Questions about a minibinder for a DUF3750 domain-containing protein

The target is a DUF3750 domain-containing protein from a Gammaproteobacteria bacterium: MLWISVALIGGIASAAATSRLLEPIPVGDAVAPDPRTTGEAVVQVYGADVWGFRGFFAIHTWVATKARDAETYTIYQVIGWHLRRHGTVLSITEGRPDRPWFRSPPKLLFERRGGDAAELVSAIHEAALSYPHQNEYTMWPGPNSNSFTAWIGLRVPELGLQLPAKAIGKSWMQNNLPNS

The starting binder is a helical miniprotein of 74 residues: SEEAKEIKKKANDVHFDIEELMEENDDIDDDDLDELMELMGQAMLALMAGDGNTIPRLKKALPKLEKLLERVKQ

Modelled complex:
């Protein structure tokens, strides 16, 4: 965290080395289980590199759920430009969550399957709808897409969700809670 | 400062323009997309630098971004 800050002014090689140290460690293959053969509930978090600078990348994150026996996934994320088009940055869509973010391949950052996942699916939906910053977006320091994903983790602590360092903006929620 | 607020807002608006372009267009040239992402990366690093480095670095990066974005839209 402190190594990423102002020290990156020094140049491309320094930024690239810092970025490699911050690479997220995937928890598995970036594949969403096929709903036709998977009855159990599924919760996944994906990340994909967004902008690059000679090997330095930040990531965009999104949360995907599949309820028990559902035929599709629900995908929760924040997309900044949607504010102008739709009046909200919150995007809730249905489909495959394991697709590239634009042309960037996804990485699986978190997965929970079966067990009490049905309650987690419902809790995530409620947490997403309660996201307090649906009418604003700021790349740095936030709130951004990773601020939203961190919000889900705060509202659903049973997930034990931890986002990687490259999820720039994840700390904004903790630093800007209404009750300080 | 007011200048810092204005240039950060401009950076945010350019970021929105790039996201919109990429979401609505599947046929952006790979070299152009790479350059847009690299320039956006420079802008992000300028924002993260803070203090007196943000404004001059964004003043350098944003015109290049805007010019490239206009060219790609054609």
């Amino acid at each position: 965290m402190l190594w990423i800050s102002v020290a990156l002014i020094g140049g491309i090689a320094s930024a690239a080395a810092t970025s490699r140290l911050l690479e997220p460690i995937p928890v598995g293959d970036a594949v969403a289980p096929d709903p036709r053969t998977t009855g159990e509930a599924v919760v996944q978090v994906y990340g994909a590199d967004v902008w690059g600078f000679r090997g330095f990348f930040a990531i965009h994150t999104w949360v995907a759920t599949k309820a028990r026996d559902a035929e599709t996934y629900t995908i929760y994320q924040v997309i900044g430009w949607h504010l102008r088009r739709h009046g909200t940055v919150l995007s809730i869509t249905e489909g495959r969550p394991d697709r590239p973010w634009f042309r960037s391949p996804p990485k699986l950052l978190f997965e929970r399957r079966g067990g009490d996942a049905a309650e987690l699916v419902s809790a995530i939906h409620e947490a997403a709808l309660s996201y307090p910053h649906q009418n604003e977006y700021t790349m740095w320091p936030g709130p951004n897409s990773n601020s939203f994903t961190a919000w889900i983790g705060l509202r659903v602590p049973e997930l034990g969700l931890q986002l990687p360092a490259k999820a720039i903006g994840k700390s904004w929620m903790q630093n800007n809670l209404p009750n300080s | 400062s007011e200048e810092a607020k204005e240039i950060k807002k401009k950076a945010n608006d350019v970021h929105f323009d790039i996201e919109e372009l990429m979401e609505e267009n599947d046929d952006i040239d790979d070299d152009d997309l790479d350059e847009l992402m690299e320039l956006m990366g420079q802008a992000m690093l300028a924002l993260m630098a803070g203090d007196g480095n943000t404004i001059p670095r964004l003043k350098k990066a944003l015109p290049k971004l805007e010019k490239l974005l206009e060219r790609v839209k054609q």

The site is rich in aromatic rings and arginines. The binder's first helix lies against target Trp81, Arg84, Arg85 and Tyr137, while its second covers target Trp51, Phe53, Met139 and Trp140. The connecting loop meets target Arg103. All structures and outcomes here are computed, and none has been checked by experiment. Each design modifies the baseline, the best design so far.

Q: Does Arg57Tyr send predicted binding up or down, or leave it flat?

A: Down, sharply. Neither side chain at this third-helix position holds a lasting target contact. Yet the binder shifts, and its Asn12 loses hydrogen bonds to the backbone of target Tyr137 and Met139. The contacts do not explain the shift.

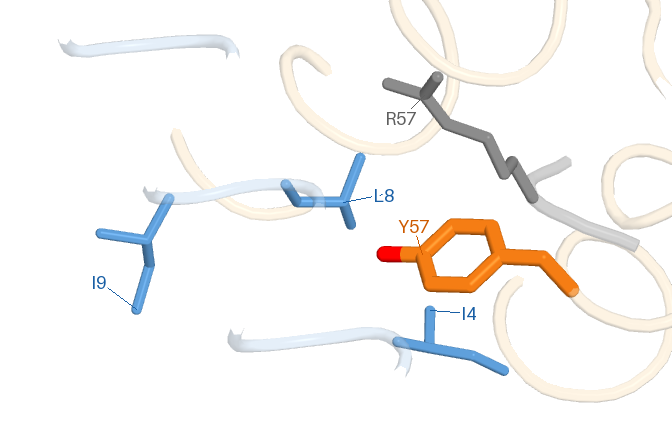
Arg57Tyr, with the old side chain in gray, the new one in orange, and target Ile4, Leu8 and Ile9 in blue. Dashes in these pictures mark polar contacts in a single prediction; some don't hold up in repeat predictions, and the text doesn't count them.

Q: Is it true that Ile28Thr would leave predicted binding unaffected?

A: No, it would drop. In the binder's loop, Ile28 hydrogen-bonds through its backbone to target Arg103, whereas threonine makes no stable contact. Because the bond comes from the backbone, the larger, nonpolar side chain may serve to position the loop.

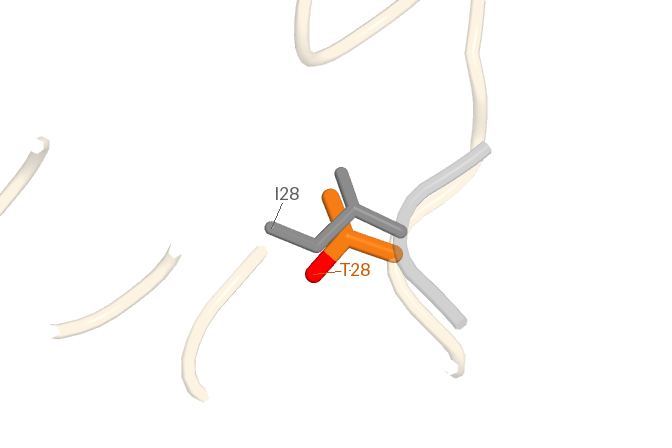
Ile28Thr, with the old binder overlaid on the new pose.

Q: Relative to the baseline, would Glu23His with Glu24Asp be expected to raise or lower binding?

A: Neither, most likely, so the baseline stays. At the end of the first helix, His23 still rests against target Trp81 but lacks glutamate's hydrogen bonds to that residue and target His82. The shorter Asp24 preserves the salt bridge to target Arg85. New contacts elsewhere may offset the losses.

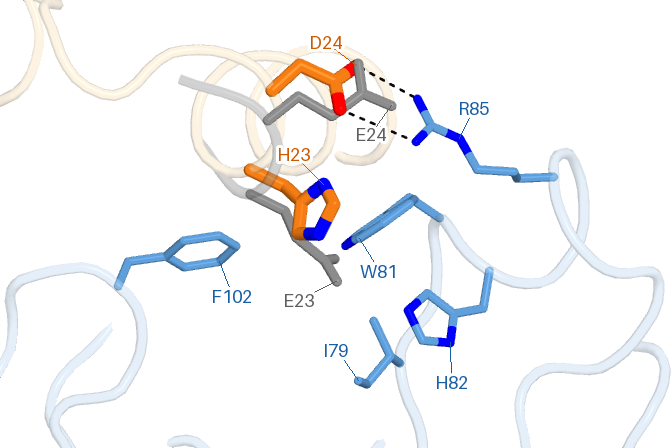
Glu23His and Glu24Asp beside target Trp81, His82 and Arg85.

Q: How do Asp26Pro and Asp51Ile together rate for predicted binding?

A: Harmful, most likely. In the binder's loop, Asp26 only grazes target Arg103, while proline gains a backbone hydrogen bond to it. Binder position 51, in the third helix, has no persistent contact before or after. Binder Glu23 loses its hydrogen bonds to target Trp81 and His82, but neither substitution can be singled out.

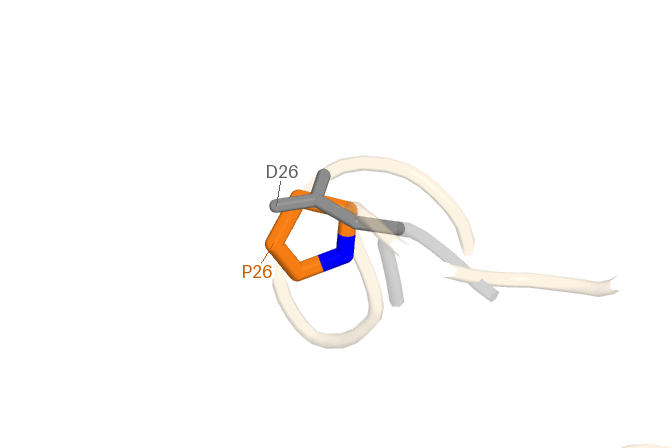
A close view of Asp26Pro.

Q: Up, down or flat: what do Asp17Ser and Leu33Phe do to modelled binding?

A: Up, and this design becomes the baseline. In the first helix, Ser17 trades a salt bridge with target Arg84 for a hydrogen bond. In the second, Phe33 keeps leucine's contact with target Arg103 and also reaches target Phe102. An aromatic ring plausibly suits both neighbours, although the gain belongs to the pair of substitutions.

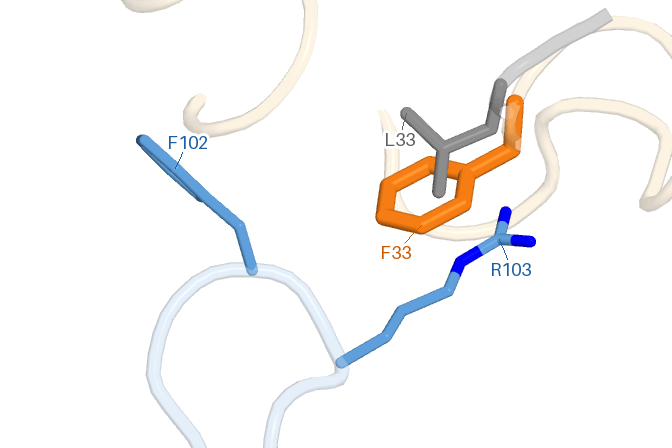
Leu33Phe beside target Phe102 and Arg103.

Q: Would Met37Glu leave computed binding unchanged?

A: No, it would fall steeply. This second-helix methionine lies against target Trp51 and shares a backbone hydrogen bond with target Gly52. Glutamate touches the same residues, but the bond disappears and the binder moves. Burying a charge against the tryptophan is probably costly.

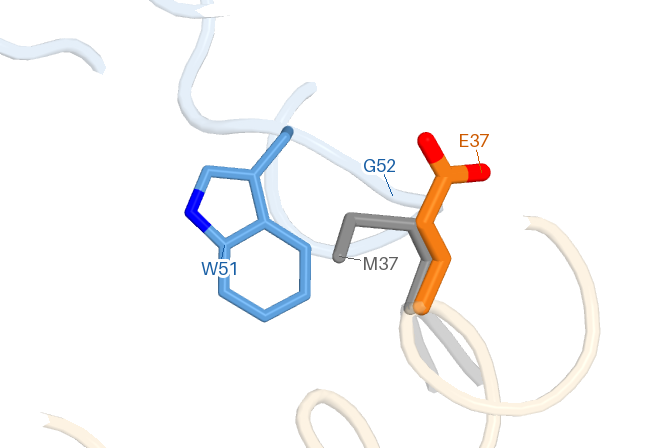
Met37Glu near target Trp51 and Gly52, with the old binder overlaid on the new pose.

Q: Would Glu23His with Ile28Val be expected to raise or lower binding against the baseline?

A: Lower it, most likely. His23 again keeps contact with target Trp81 while giving up glutamate's hydrogen bonds. Val28 retains the loop's backbone bond to target Arg103. The earlier tolerance of histidine casts suspicion on the smaller valine, but the baseline and accompanying substitution both differ.

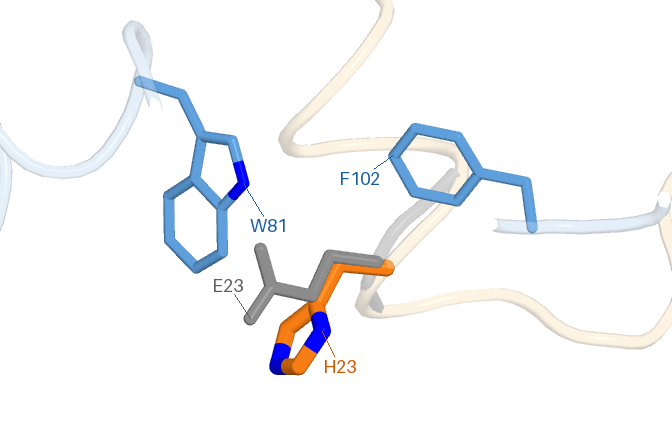
Glu23His near target Trp81 and Phe102, with the old binder overlaid on the new pose.

Q: How does His15Ser rate for modelled binding?

A: Harmful, most likely. From the first helix, histidine spans target Trp51, Tyr137 and Met139. Serine reaches only the methionine, and seems too small to fill the space between the aromatic rings.

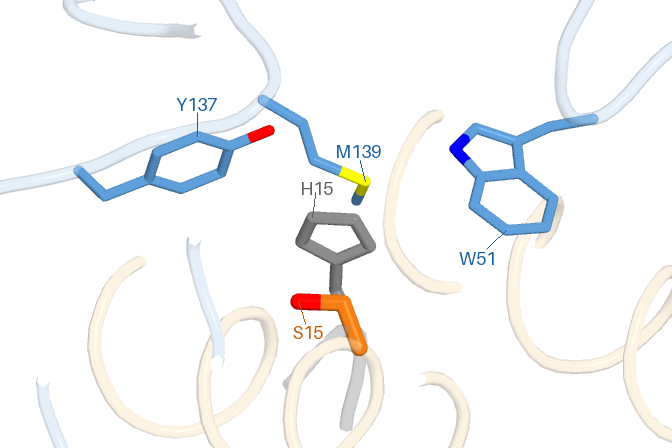
His15Ser with target Trp51, Tyr137 and Met139.

Q: Is predicted binding up, down or flat with Gly41Leu?

A: Down. This second-helix glycine skims target Trp51, Gly52, Phe53 and Phe56. Leucine meets target Phe57 instead, while binder His15 and Ile18 lose hold of target Trp51. Having no side chain here probably lets the target loop sit close.

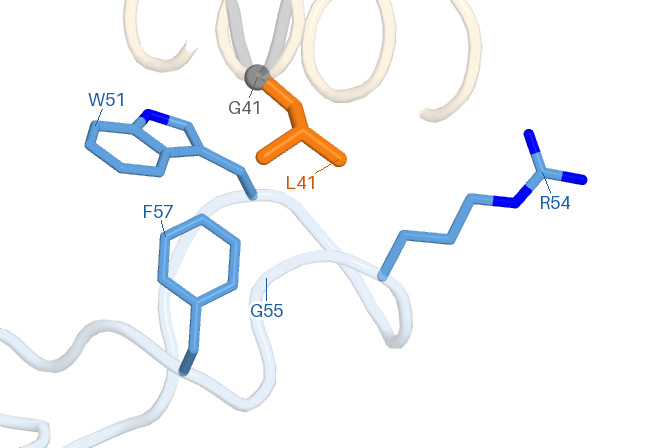
Gly41Leu near target Trp51, Arg54, Gly55 and Phe57, with the old binder overlaid on the new pose.

Q: Is it true that Glu23Val would make no difference to predicted binding?

A: No, it would drop. Valine touches target Trp81 and Phe102 but cannot reproduce glutamate's hydrogen bonds to target Trp81 and His82. Those bonds are unlikely to be the whole explanation, since one histidine design loses them without penalty. Valine is also a poor helix former, which may contribute.

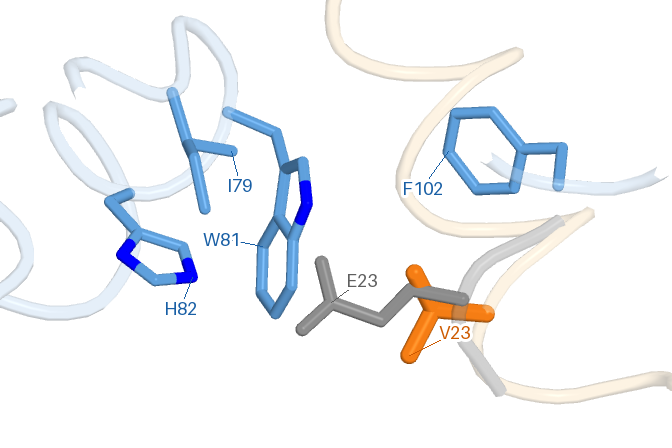
Glu23Val with target Ile79, Trp81, His82 and Phe102.

Q: Compared with the baseline, is Gln42Leu expected to raise or lower binding?

A: Lower it, most likely. Glutamine in the second helix leans on target Phe53, whereas leucine finds no lasting partner. Its branched shape may fit poorly against this ring despite being more hydrophobic.

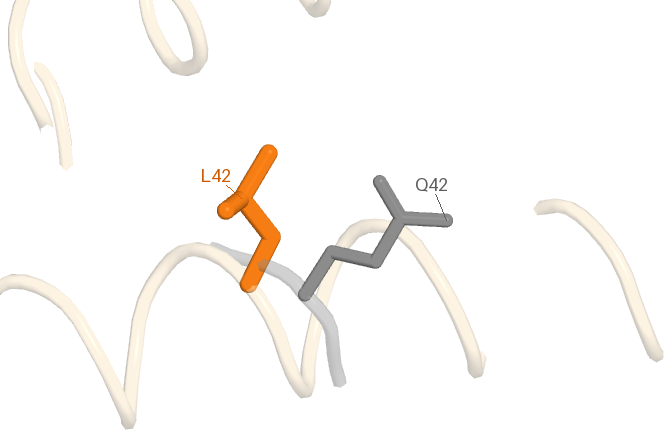
Gln42Leu, with the old binder overlaid on the new pose.

Q: How does Glu20Asn rate for computed binding?

A: Harmful, most likely. This first-helix glutamate touches target Trp81 and forms salt bridges with target Arg84 and Arg85. Shorter and uncharged, asparagine keeps only the tryptophan contact, suggesting that charge and reach matter here.

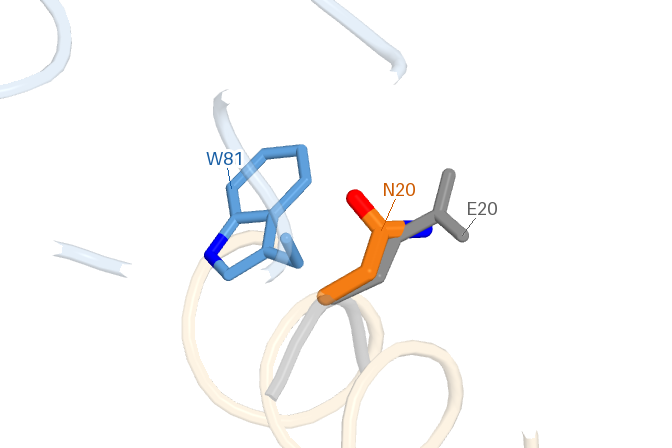
Glu20Asn beside target Trp81, with the old binder overlaid on the new pose.

Q: Up, down or flat: how does Glu38Gln affect predicted binding?

A: Flat, and the substitution is not kept. Glutamate in the second helix rests on target Phe53, while glutamine just brushes target Gly52 and Phe53. With no salt bridge at stake, the charge appears dispensable.

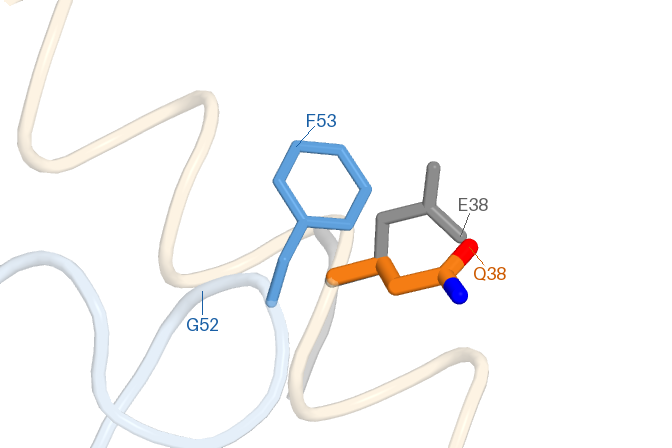
Glu38Gln beside target Gly52 and Phe53.

Q: Would Met44Leu leave modelled binding unaffected?

A: No, it would rise, making this the new baseline. In the second helix, methionine contacts target Phe56, Met139, Trp140 and Ile168. Leucine keeps all but the tryptophan, and binder Met22 gains contact with target Trp51. The less flexible leucine may settle into this hydrophobic patch at a lower cost.

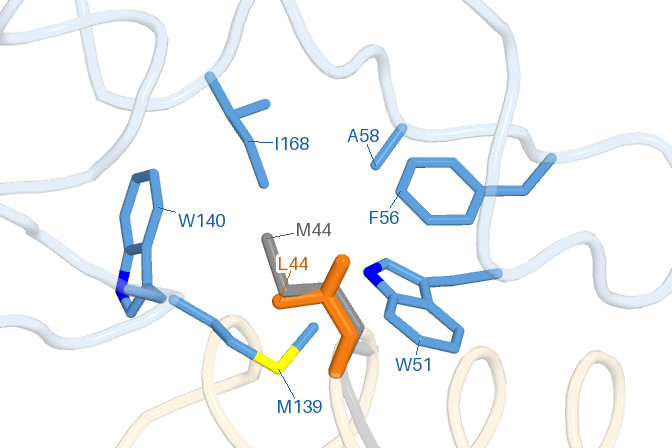
Met44Leu among target Trp51, Phe56, Ala58, Met139, Trp140 and Ile168.

Q: Relative to this baseline, would Phe16Tyr be expected to raise or lower binding?

A: Lower it, most likely by a wide margin. The first-helix phenylalanine nestles among target Gly80, Trp81, Leu83, Arg84 and Tyr137. Tyrosine adds hydrogen bonds, including to the backbone of target Tyr137, but loses target Leu83. Binder His15, Ile18 and Met22 also part from target Trp51. Accommodating the hydroxyl may disturb packing along the helix.

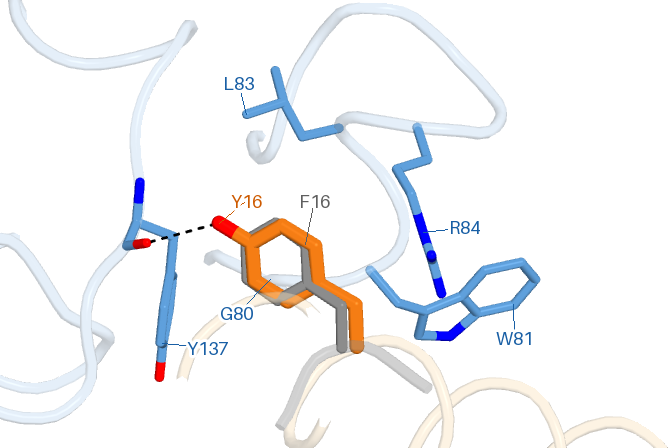
Phe16Tyr among target Gly80, Trp81, Leu83, Arg84 and Tyr137.

Q: How does His15Met rate for predicted binding?

A: Harmful, most likely. Like serine, methionine keeps target Met139 but loses target Trp51 and Tyr137. Since both small and long replacements fall short, histidine's flat, polar ring probably matters more than bulk alone.

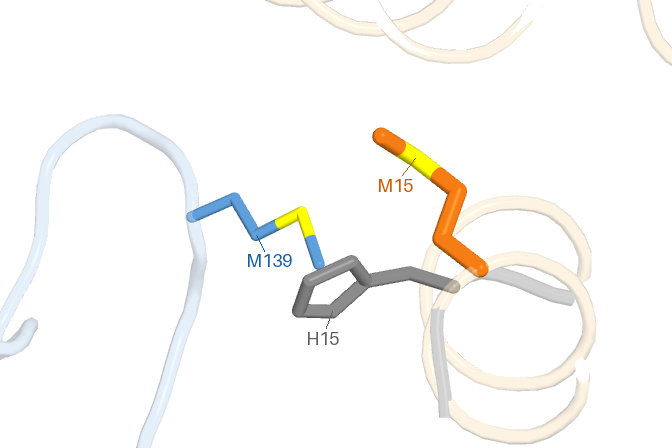
His15Met beside target Met139, with the old binder overlaid on the new pose.

The best design carries Asp17Ser, Leu33Phe and Met44Leu, and is predicted to bind far better than the start, with a confidently modelled interface: SEEAKEIKKKANDVHFSIEELMEENDDIDDDDFDELMELMGQALLALMAGDGNTIPRLKKALPKLEKLLERVKQ

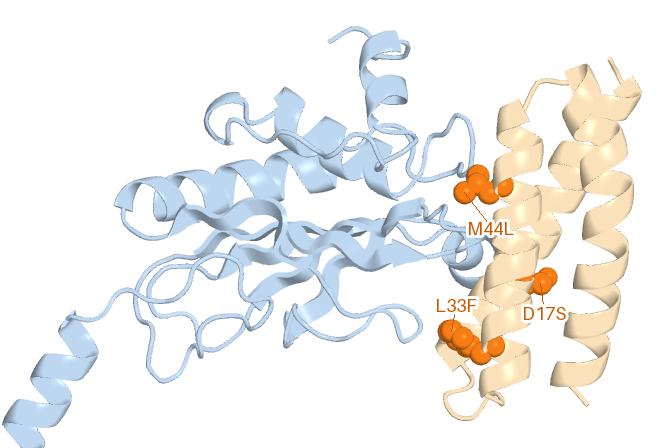
The final complex, with the target in pale blue, the binder in pale orange, and the Asp17Ser, Leu33Phe and Met44Leu side chains as orange spheres.

Q: What does this target want from a binder?

A: On the binder's first helix, the predictions favor His15 and Phe16 against the target's aromatic rings, with acidic side chains at 20, 23 and 24 facing target Trp81, His82 and Arg85. They favor isoleucine at loop position 28. On the second helix, they favor nonpolar Met37 against target Trp51, tiny Gly41 beside the target loop, Gln42 against target Phe53, and Leu44 in the hydrophobic patch. Binder Phe33 and Ser17 are supported as a pair, while the charge at binder position 38 appears optional.

The predictions argue against a negative charge at binder position 37, bulk at 41, a ring hydroxyl at 16, and losing the ring at 15 or the acid at 20. They also disfavor valine at 23 and tyrosine at 57, even though the latter has no steady partner on the target.